The target is a response regulator receiver domain-containing protein from Rhizobiaceae.

Target sequence: MLVLIVDPEYLVALDGEQVLSDALECDVQIAMPRDYHAALETHRFDVVLIDVRVVQDDVADAAQRIAAAGANVVLSSLSHVNANGFAAWPGAPVVLKPFDDKTLIEAVKNAATNDRDVSSPPA

Starting nanobody, numbered sequentially along its chain: QVQLQESGGGLVQAGDSLRLSCAASGRTDTILVSGWFRQAPGKEREFVAGITSKGGRTHYADFVKGRFTISRDNVKNTVYLQMNSLKPEDTAVYYCAALVKSRGHRPYPQYDYWGQGTQVTVSS

Co-folded model of the target and the binder:
């Protein structure tokens, strides 16, 4: 299983990499927000863990790119208003930061086992 | 609570090496990740390197290109940035930062702590 983490804060991305690599048989790659489009083109990821701030300006574009790359999405957020979902991307699972280990692990496992043609972008 | 103090900055010539240190004190058992950032005049602060407390996983910004190495001394609670082959564009204030473990049962504000910075100046 190959996971991409996209987060504007490198220390948060490294924490996520450590948690997932310790708990799961997976490889993790990290991309900065400006580089994740290119990262999606160079590898086939099973799951993309991406901060809502990276996608919030054009959710439809982000959803199309991730789906076209064959990956399922998990959103991350510092804001508790997103605890029950990110309104601009209905149906996408959300994990709050700083990461709770169990919550992050379960969200990624569930995304990795889901059919890649589920979850539609909002538009 | 965590306090971070950087040291080791200074004026060097292009091609020289320099080693920065970041000593952590306080609740250092709560540190999940440590890192170095830098800010040149008129530019935004940018990530340089990071290291996890467990496992020692490292990550480097692309501009490092193998010139810098981050390491950790768990006994001294100190993180180092070894900077080799320094260039004038490496001139900046270098900051140490730490991401700390949250308390498990409540919403939490800020989880990162920062040092005061140490100046690195590379002359041609």
């Amino acid at each position: 299983m190959l996971v991409l983490i996209v987060d504007p804060e490198y220390l948060v991305a490294l924490d996520g990499e450590q948690v997932l690599s310790d708990a799961l048989e997976c490889d993790v790659q990290i991309a900065m927000p400006r580089d994740y489009h290119a990262a999606l083109e160079t590898h086939r990821f099973d799951v993309v863990l991406i901060d809502v701030r990276v996608v919030q300006d054009d959710v439809a574009d982000a959803a199309q790119r991730i789906a076209a790359a064959g990956a399922n999405v998990v959103l991350s957020s510092l804001s508790h208003v997103n605890a029950n979902g990110f309104a601009a991307w209905p149906g996408a699972p959300v994990v709050l930061k700083p990461f709770d280990d169990k919550t992050l692990i379960e969200a990624v496992k569930n995304a990795a086992t889901n059919d890649r043609d589920v979850s539609s972008p909002p538009a | 609570q965590v306090q971070l103090q950087e040291s080791g900055g200074g004026l060097v010539q292009a091609g020289d090496s320099l080693r920065l240190s970041c000593a952590a004190s306080g609740r250092t058992d709560t540190i999940l990740v440590s890192g170095w950032f830098r800010q040149a005049p008129g530019k935004e602060r940018e990530f340089v390197a990071g290291i996890t407390s467990k496992g020692g996983r490292t990550h480097y910004a692309d501009f490092v290109k193998g010139r810098f190495t981050i390491s950790r001394d768990n006994v001294k609670n100190t993180v180092y940035l070894q900077m080799n082959s320094l260039k004038p564009e490496d001139t900046a204030v270098y900051y140490c930062a730490a991401l700390v473990k949250s308390r498990g049962h409540r919403p939490y504000p800020q989880y990162d702590y920062w040092g005061q910075g140490t100046q690195v100046t590379v002359s041609s």

Every structure here, and every gain, loss or lack of effect, is a computational estimate rather than a measurement.

## Candidate 1

V33A shortens a CDR1 side chain that rests on the target's helical residues L11, L14 and D15. The substitution is predicted to be neutral, so the starting design remains the current lead. Alanine keeps only L11. Binder F37 leaves target L11 while binder Q110 gains target V12, so losses and gains may balance.

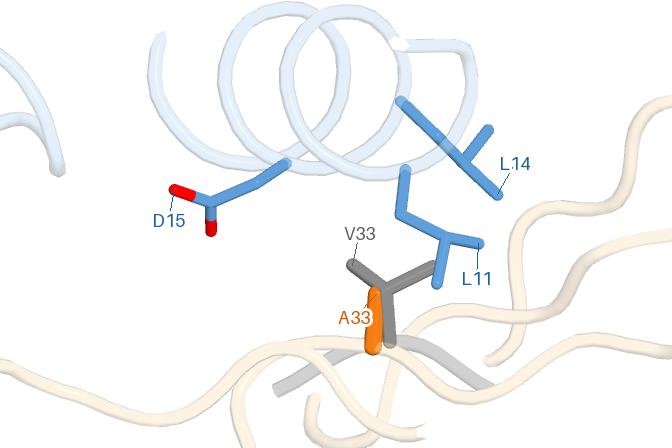
V33A beside target L11, L14 and D15, with the old side chain gray, the new one orange and target residues blue. Throughout, dashed lines are the polar contacts of just the one model drawn; the text goes by what most predictions agree on, which may be fewer bonds.

## Candidate 2

G35R puts arginine at a CDR1 glycine that grazes target L11. Predicted affinity falls sharply. No reliable complex emerges, probably because a long, charged side chain has no room against that leucine.

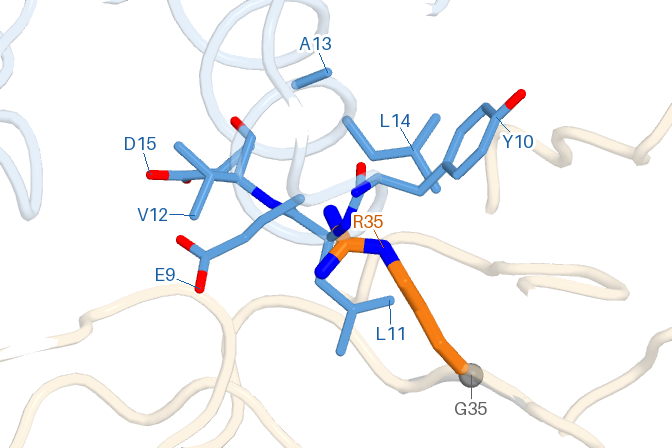
G35R laid onto the earlier pose, with target residues E9 through D15.

## Candidate 3

V33A+K54R+Y111K repeats the valine trim and alters binder K54, which skims target Q18, and binder Y111, which lies against target P98. The combination is predicted to be harmless, but is not kept. R54 forms a salt bridge with target D101, while K111 finds no lasting partner. Since V33A alone is neutral, the other two may cancel or simply matter little.

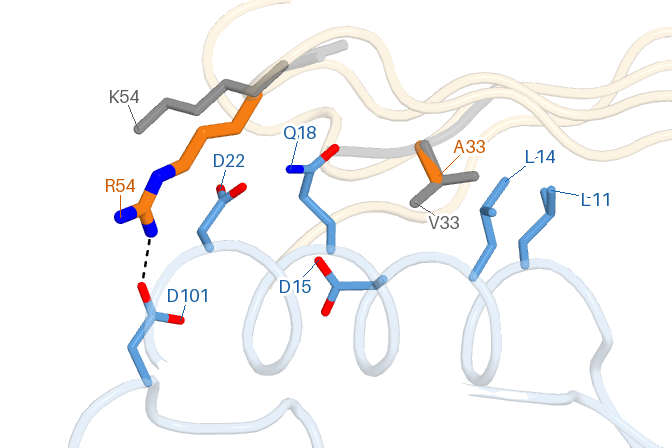
V33A and K54R with target L11, L14, D15, Q18, D22 and D101.

## Candidate 4

P109Y+D112T changes two CDR3 residues that have no persistent target contact. The pair is predicted to be beneficial and becomes the current lead. Y109 only brushes target P98, and T112 target E9. Elsewhere, binder R57 gains a salt bridge to target D22 and binder K101 meets P98, though binder L99 leaves target D15. Removing a negative charge near E9 may ease repulsion, and replacing proline may let the loop resettle, but neither effect is isolated.

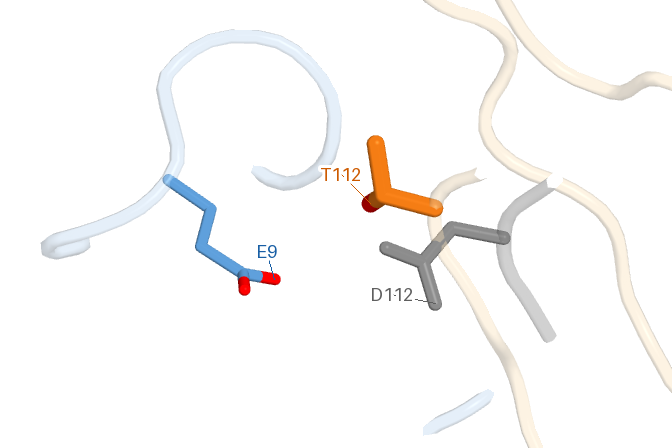
D112T with target E9.

## Candidate 5

V33Y+Y108V enlarges the valine facing target L11, L14 and D15, and shrinks a CDR3 tyrosine lightly touching target H80 and P98. This is expected to hurt badly. The binder cannot be placed with confidence. A tyrosine crowding the helix is a plausible cause, although Y108V may contribute.

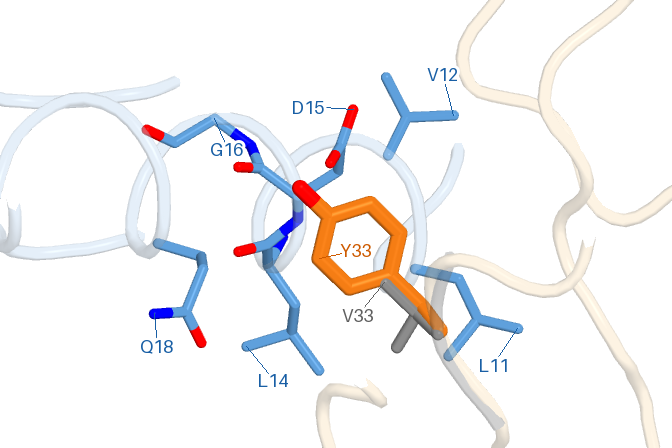
V33Y laid onto the earlier pose, with target L11, V12, L14, D15, G16 and Q18.

## Candidate 6

D29F+V33A+Y108S shrinks both of those side chains and replaces a CDR1 aspartate with no stable target partner. Predicted affinity rises, and all three substitutions join the current lead. S108 settles against target P98, A33 retains only target L11, and F29 still has no partner. Serine may let CDR3 approach P98 more closely, but an indirect effect of the other substitutions remains possible.

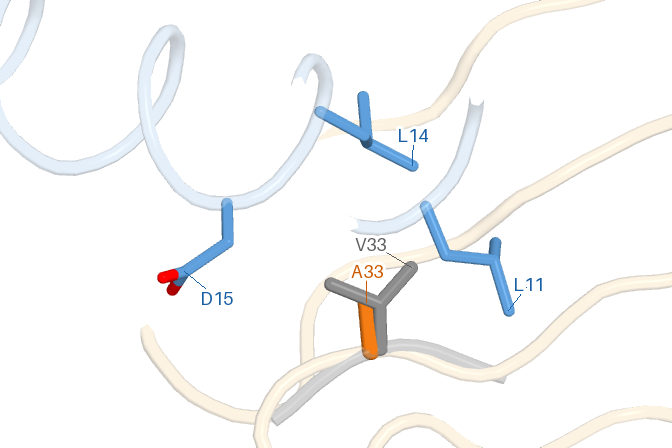
V33A with target L11, L14 and D15.

## Candidate 7

G50Y adds an aromatic ring at a CDR2 glycine that just reaches target L14. It is predicted to be strongly deleterious. No dependable binding arrangement results, suggesting that L14 needs the space glycine leaves open.

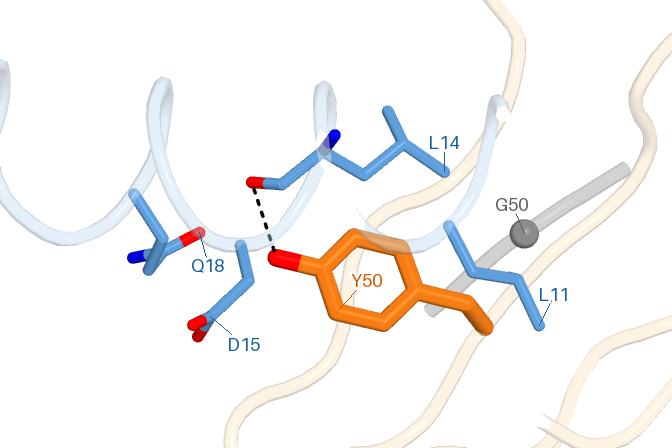
G50Y with target L11, L14, D15 and Q18.

## Candidate 8

K101Y+Y109V+T112R reworks CDR3. In the current lead, K101 rests on target P98, Y109 grazes it, and T112 now hydrogen-bonds to target E9. Predicted affinity falls steeply. Y101 keeps P98 and R112 forms a salt bridge with E9, but V109 has no steady contact and binder F37 leaves target L11. These contacts do not readily explain so large a drop; a new salt bridge is no guarantee of improvement.

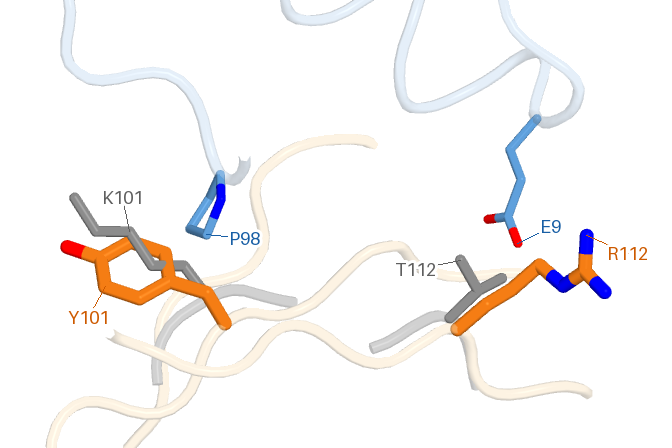
T112R and K101Y with target E9 and P98.

## Candidate 9

G35D+L99Y+S108N alters the glycine beside target L11, a leucine nestled against target L11 and V12, and the serine on target P98. The set is predicted to be very harmful. It yields no trustworthy pose. Added charge and bulk around the hydrophobic L11 are likely causes, though the blame cannot be divided.

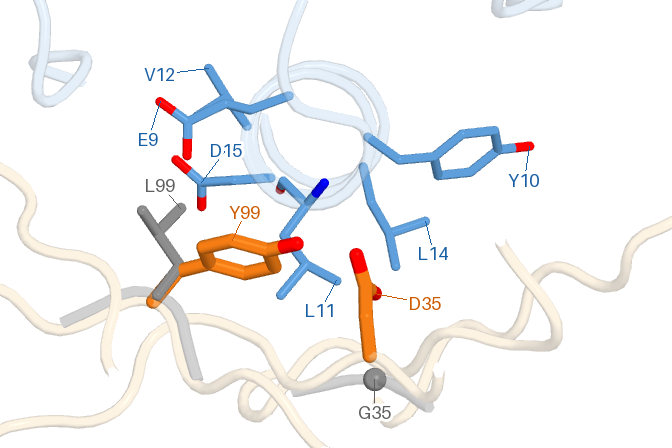
L99Y and G35D laid onto the earlier pose, with target E9, Y10, L11, V12, L14 and D15.

## Candidate 10

L32Q+A33T+G35T makes CDR1 more polar where L32 contacts target D15, A33 contacts target L11, and G35 skims L11. A large fall in affinity is predicted. Q32 makes a backbone hydrogen bond with target Q18, T33 hydrogen-bonds to the backbone of L11, and T35 presses against L11. However, binder F37 loses L11, and Q18 loses its hydrogen bond from binder T52 and its packing with binder R57. The new interactions may displace better ones.

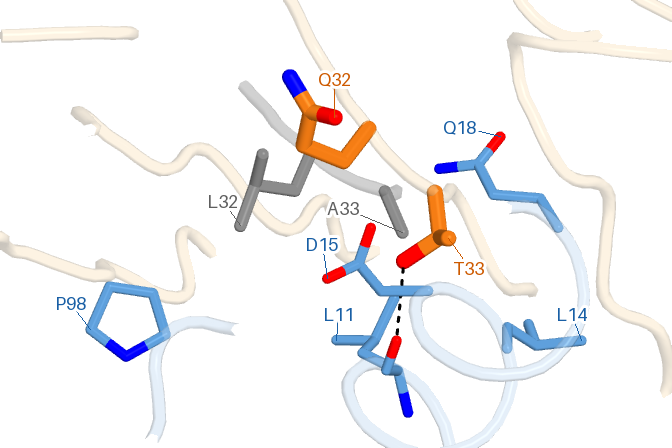
A33T and L32Q with target L11, L14, D15, Q18 and P98.

## Candidate 11

R57N+H59W+Q110W replaces three well-connected residues. R57 lies along target E17 and Q18; H59 hydrogen-bonds to target Y10 and touches target L14 and E17; Q110 meets target L78, K97 and P98. The changes are expected to hurt greatly. N57 hydrogen-bonds to target S21, W59 covers target Y10, L14 and I30, and W110 trades L78 for target V12 and F99. The hydrogen bond to Y10 disappears, as does binder T112's to target E9. The bulky rings may disturb a fit that extra packing cannot restore.

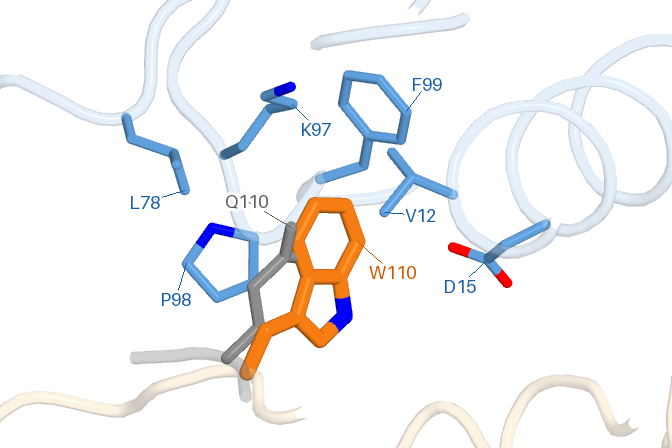
Q110W with target V12, D15, L78, K97, P98 and F99.

## Candidate 12

P107Y replaces a CDR3 proline that makes no sustained target contact in the current lead. It is predicted to be helpful and is carried forward. Y107 lies against target H80, and binder Y109 now does too. This isolated gain probably reflects aromatic packing around the histidine, perhaps aided by a freer backbone.

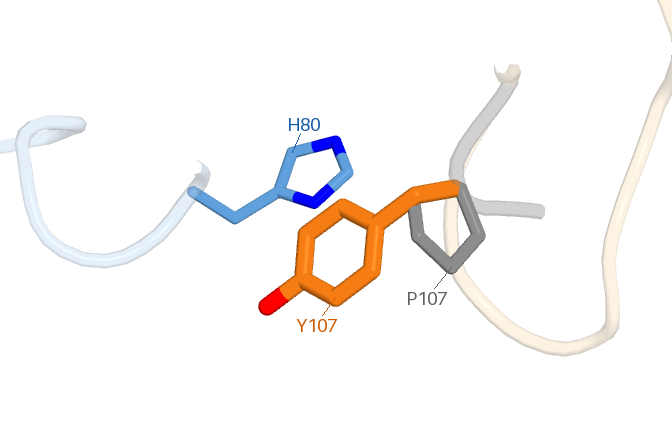
P107Y with target H80.

## Candidate 13

G56R+Y107H+Q110R changes a CDR2 glycine grazing target Q18, the tyrosine on target H80, and the glutamine against target L78, K97 and P98. The result is predicted to be highly deleterious. R56 merely brushes target D22, and H107 lets go of H80. R110 keeps P98, pairs with target D15 and hydrogen-bonds to the backbone of target F99, while binder K54 loses its salt bridge to target D101. Lost H80 packing and a redirected residue 110 may both contribute.

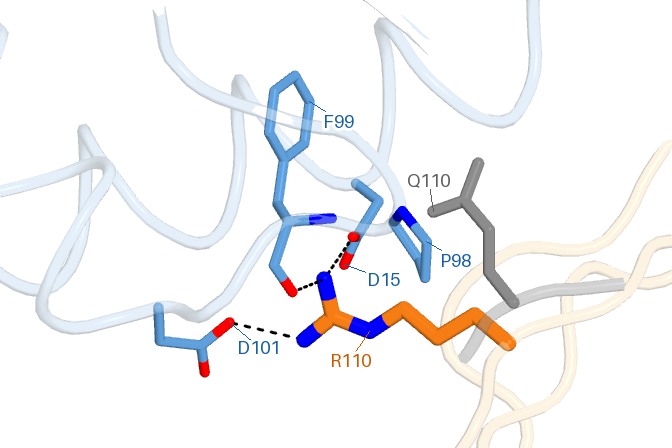
Q110R with target D15, P98, F99 and D101, the old binder laid onto the new pose.

## Candidate 14

G50L places leucine at the glycine bordering target L14. Predicted affinity falls far below that of the current lead. As with tyrosine, no credible pose is found. Even a hydrophobic partner for L14 is rejected, which points to lack of space.

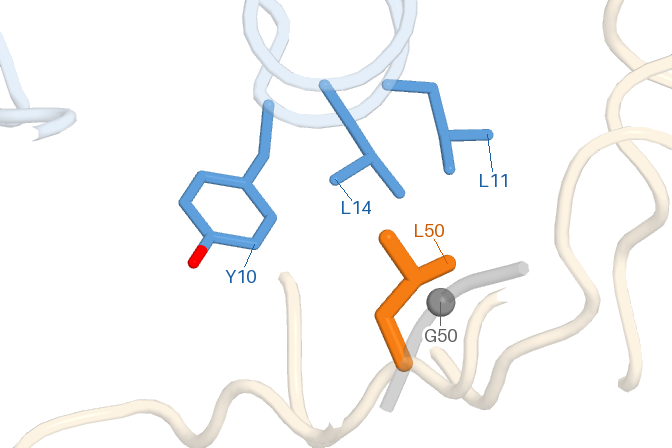
G50L with target Y10, L11 and L14.

## Candidate 15

G55S adds a small polar side chain at a CDR2 glycine in faint contact with target Q18. The predicted effect is neutral, and the current lead stands. S55 hydrogen-bonds to Q18 through both backbone and side chain. Such bonds may be worth little more than the bonds to water they replace.

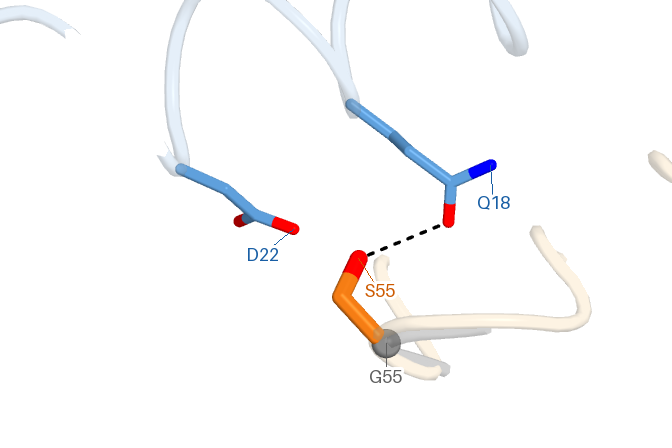
G55S with target Q18 and D22.

## Candidate 16

A33V restores the original valine where alanine touches only target L11. It is expected neither to help nor to hurt, so alanine stays. Valine regains target L14 and D15; binder F47 and H59 also pick up L14, while binder T52 loses it. As in candidate 1, either small hydrophobic residue seems to fit.

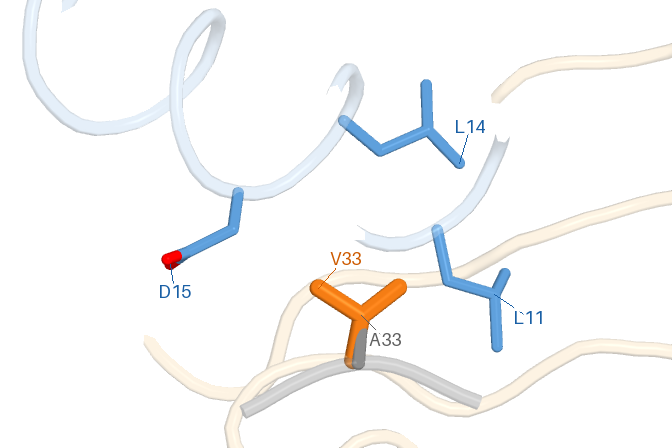
A33V with target L11, L14 and D15.

## Candidate 17

G35D+A98L+S108A enlarges two residues that lightly touch target L11 and removes the hydroxyl from the serine on target P98. This is predicted to be severely harmful. The binder adopts a different pose, with D35 hydrogen-bonded to target H43, L98 grazing H43, and A108 lacking steady contact. Filling the space around L11 probably forces the move.

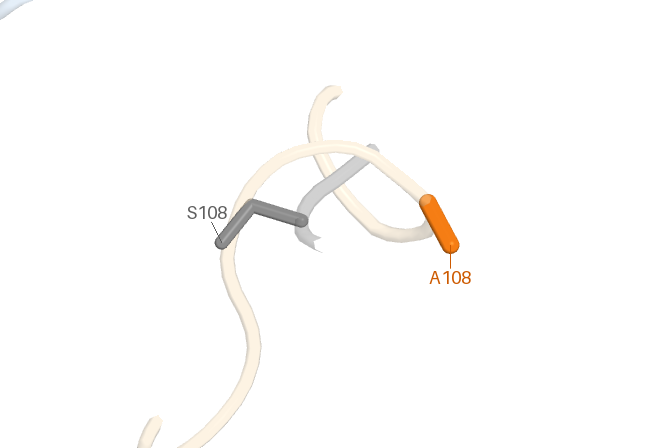
S108A, with the old binder laid onto the new pose and no target residue near enough to draw.

## The resulting design

The best design is candidate 12, which carries D29F+V33A+P107Y+Y108S+P109Y+D112T. Its predicted affinity is far above that of the start, and its interface is modelled with confidence.

Final sequence: QVQLQESGGGLVQAGDSLRLSCAASGRTFTILASGWFRQAPGKEREFVAGITSKGGRTHYADFVKGRFTISRDNVKNTVYLQMNSLKPEDTAVYYCAALVKSRGHRYSYQYTYWGQGTQVTVSS

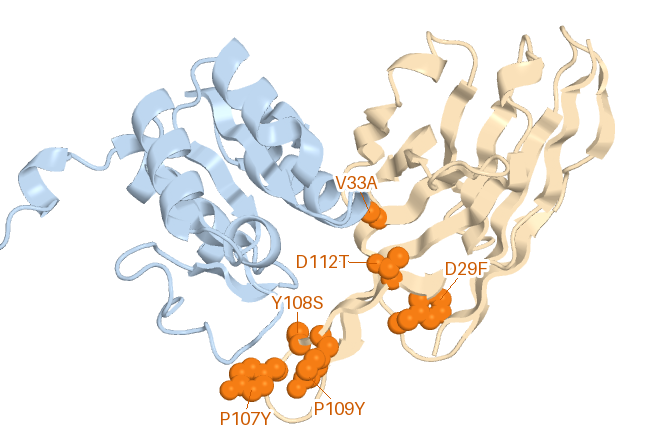
The whole final complex, with the target pale blue, the binder pale orange and side chains that differ from the start as orange spheres.

The predictions favor a close hydrophobic fit around target Y10, L11 and V12, supplied by binder F37, F47, L99 and alanine or valine at 33. Farther along that helix, they favor keeping the binder's polar CDR2 contacts: T52 to target Q18 and R57 to target E17, Q18 and D22. Binder H59 hydrogen-bonds to target Y10, and binder K54 pairs with target D101, though none of these polar residues is tested alone.

In CDR3, the clearest preference is tyrosine at 107, against target H80. Serine at 108, tyrosine at 109 and threonine at 112, beside target E9, are supported only in combinations. Binder K101 and Q110 complete the packing on target P98.

The predictions disfavor replacing the binder's glycines at 35 and 50, which appear to leave room for target L11 and L14. Combined substitutions also caution against tyrosine at 33 or 99, and tryptophan or arginine at 110. Extra hydrogen bonds and salt bridges do not by themselves ensure higher predicted affinity, particularly when existing packing is lost.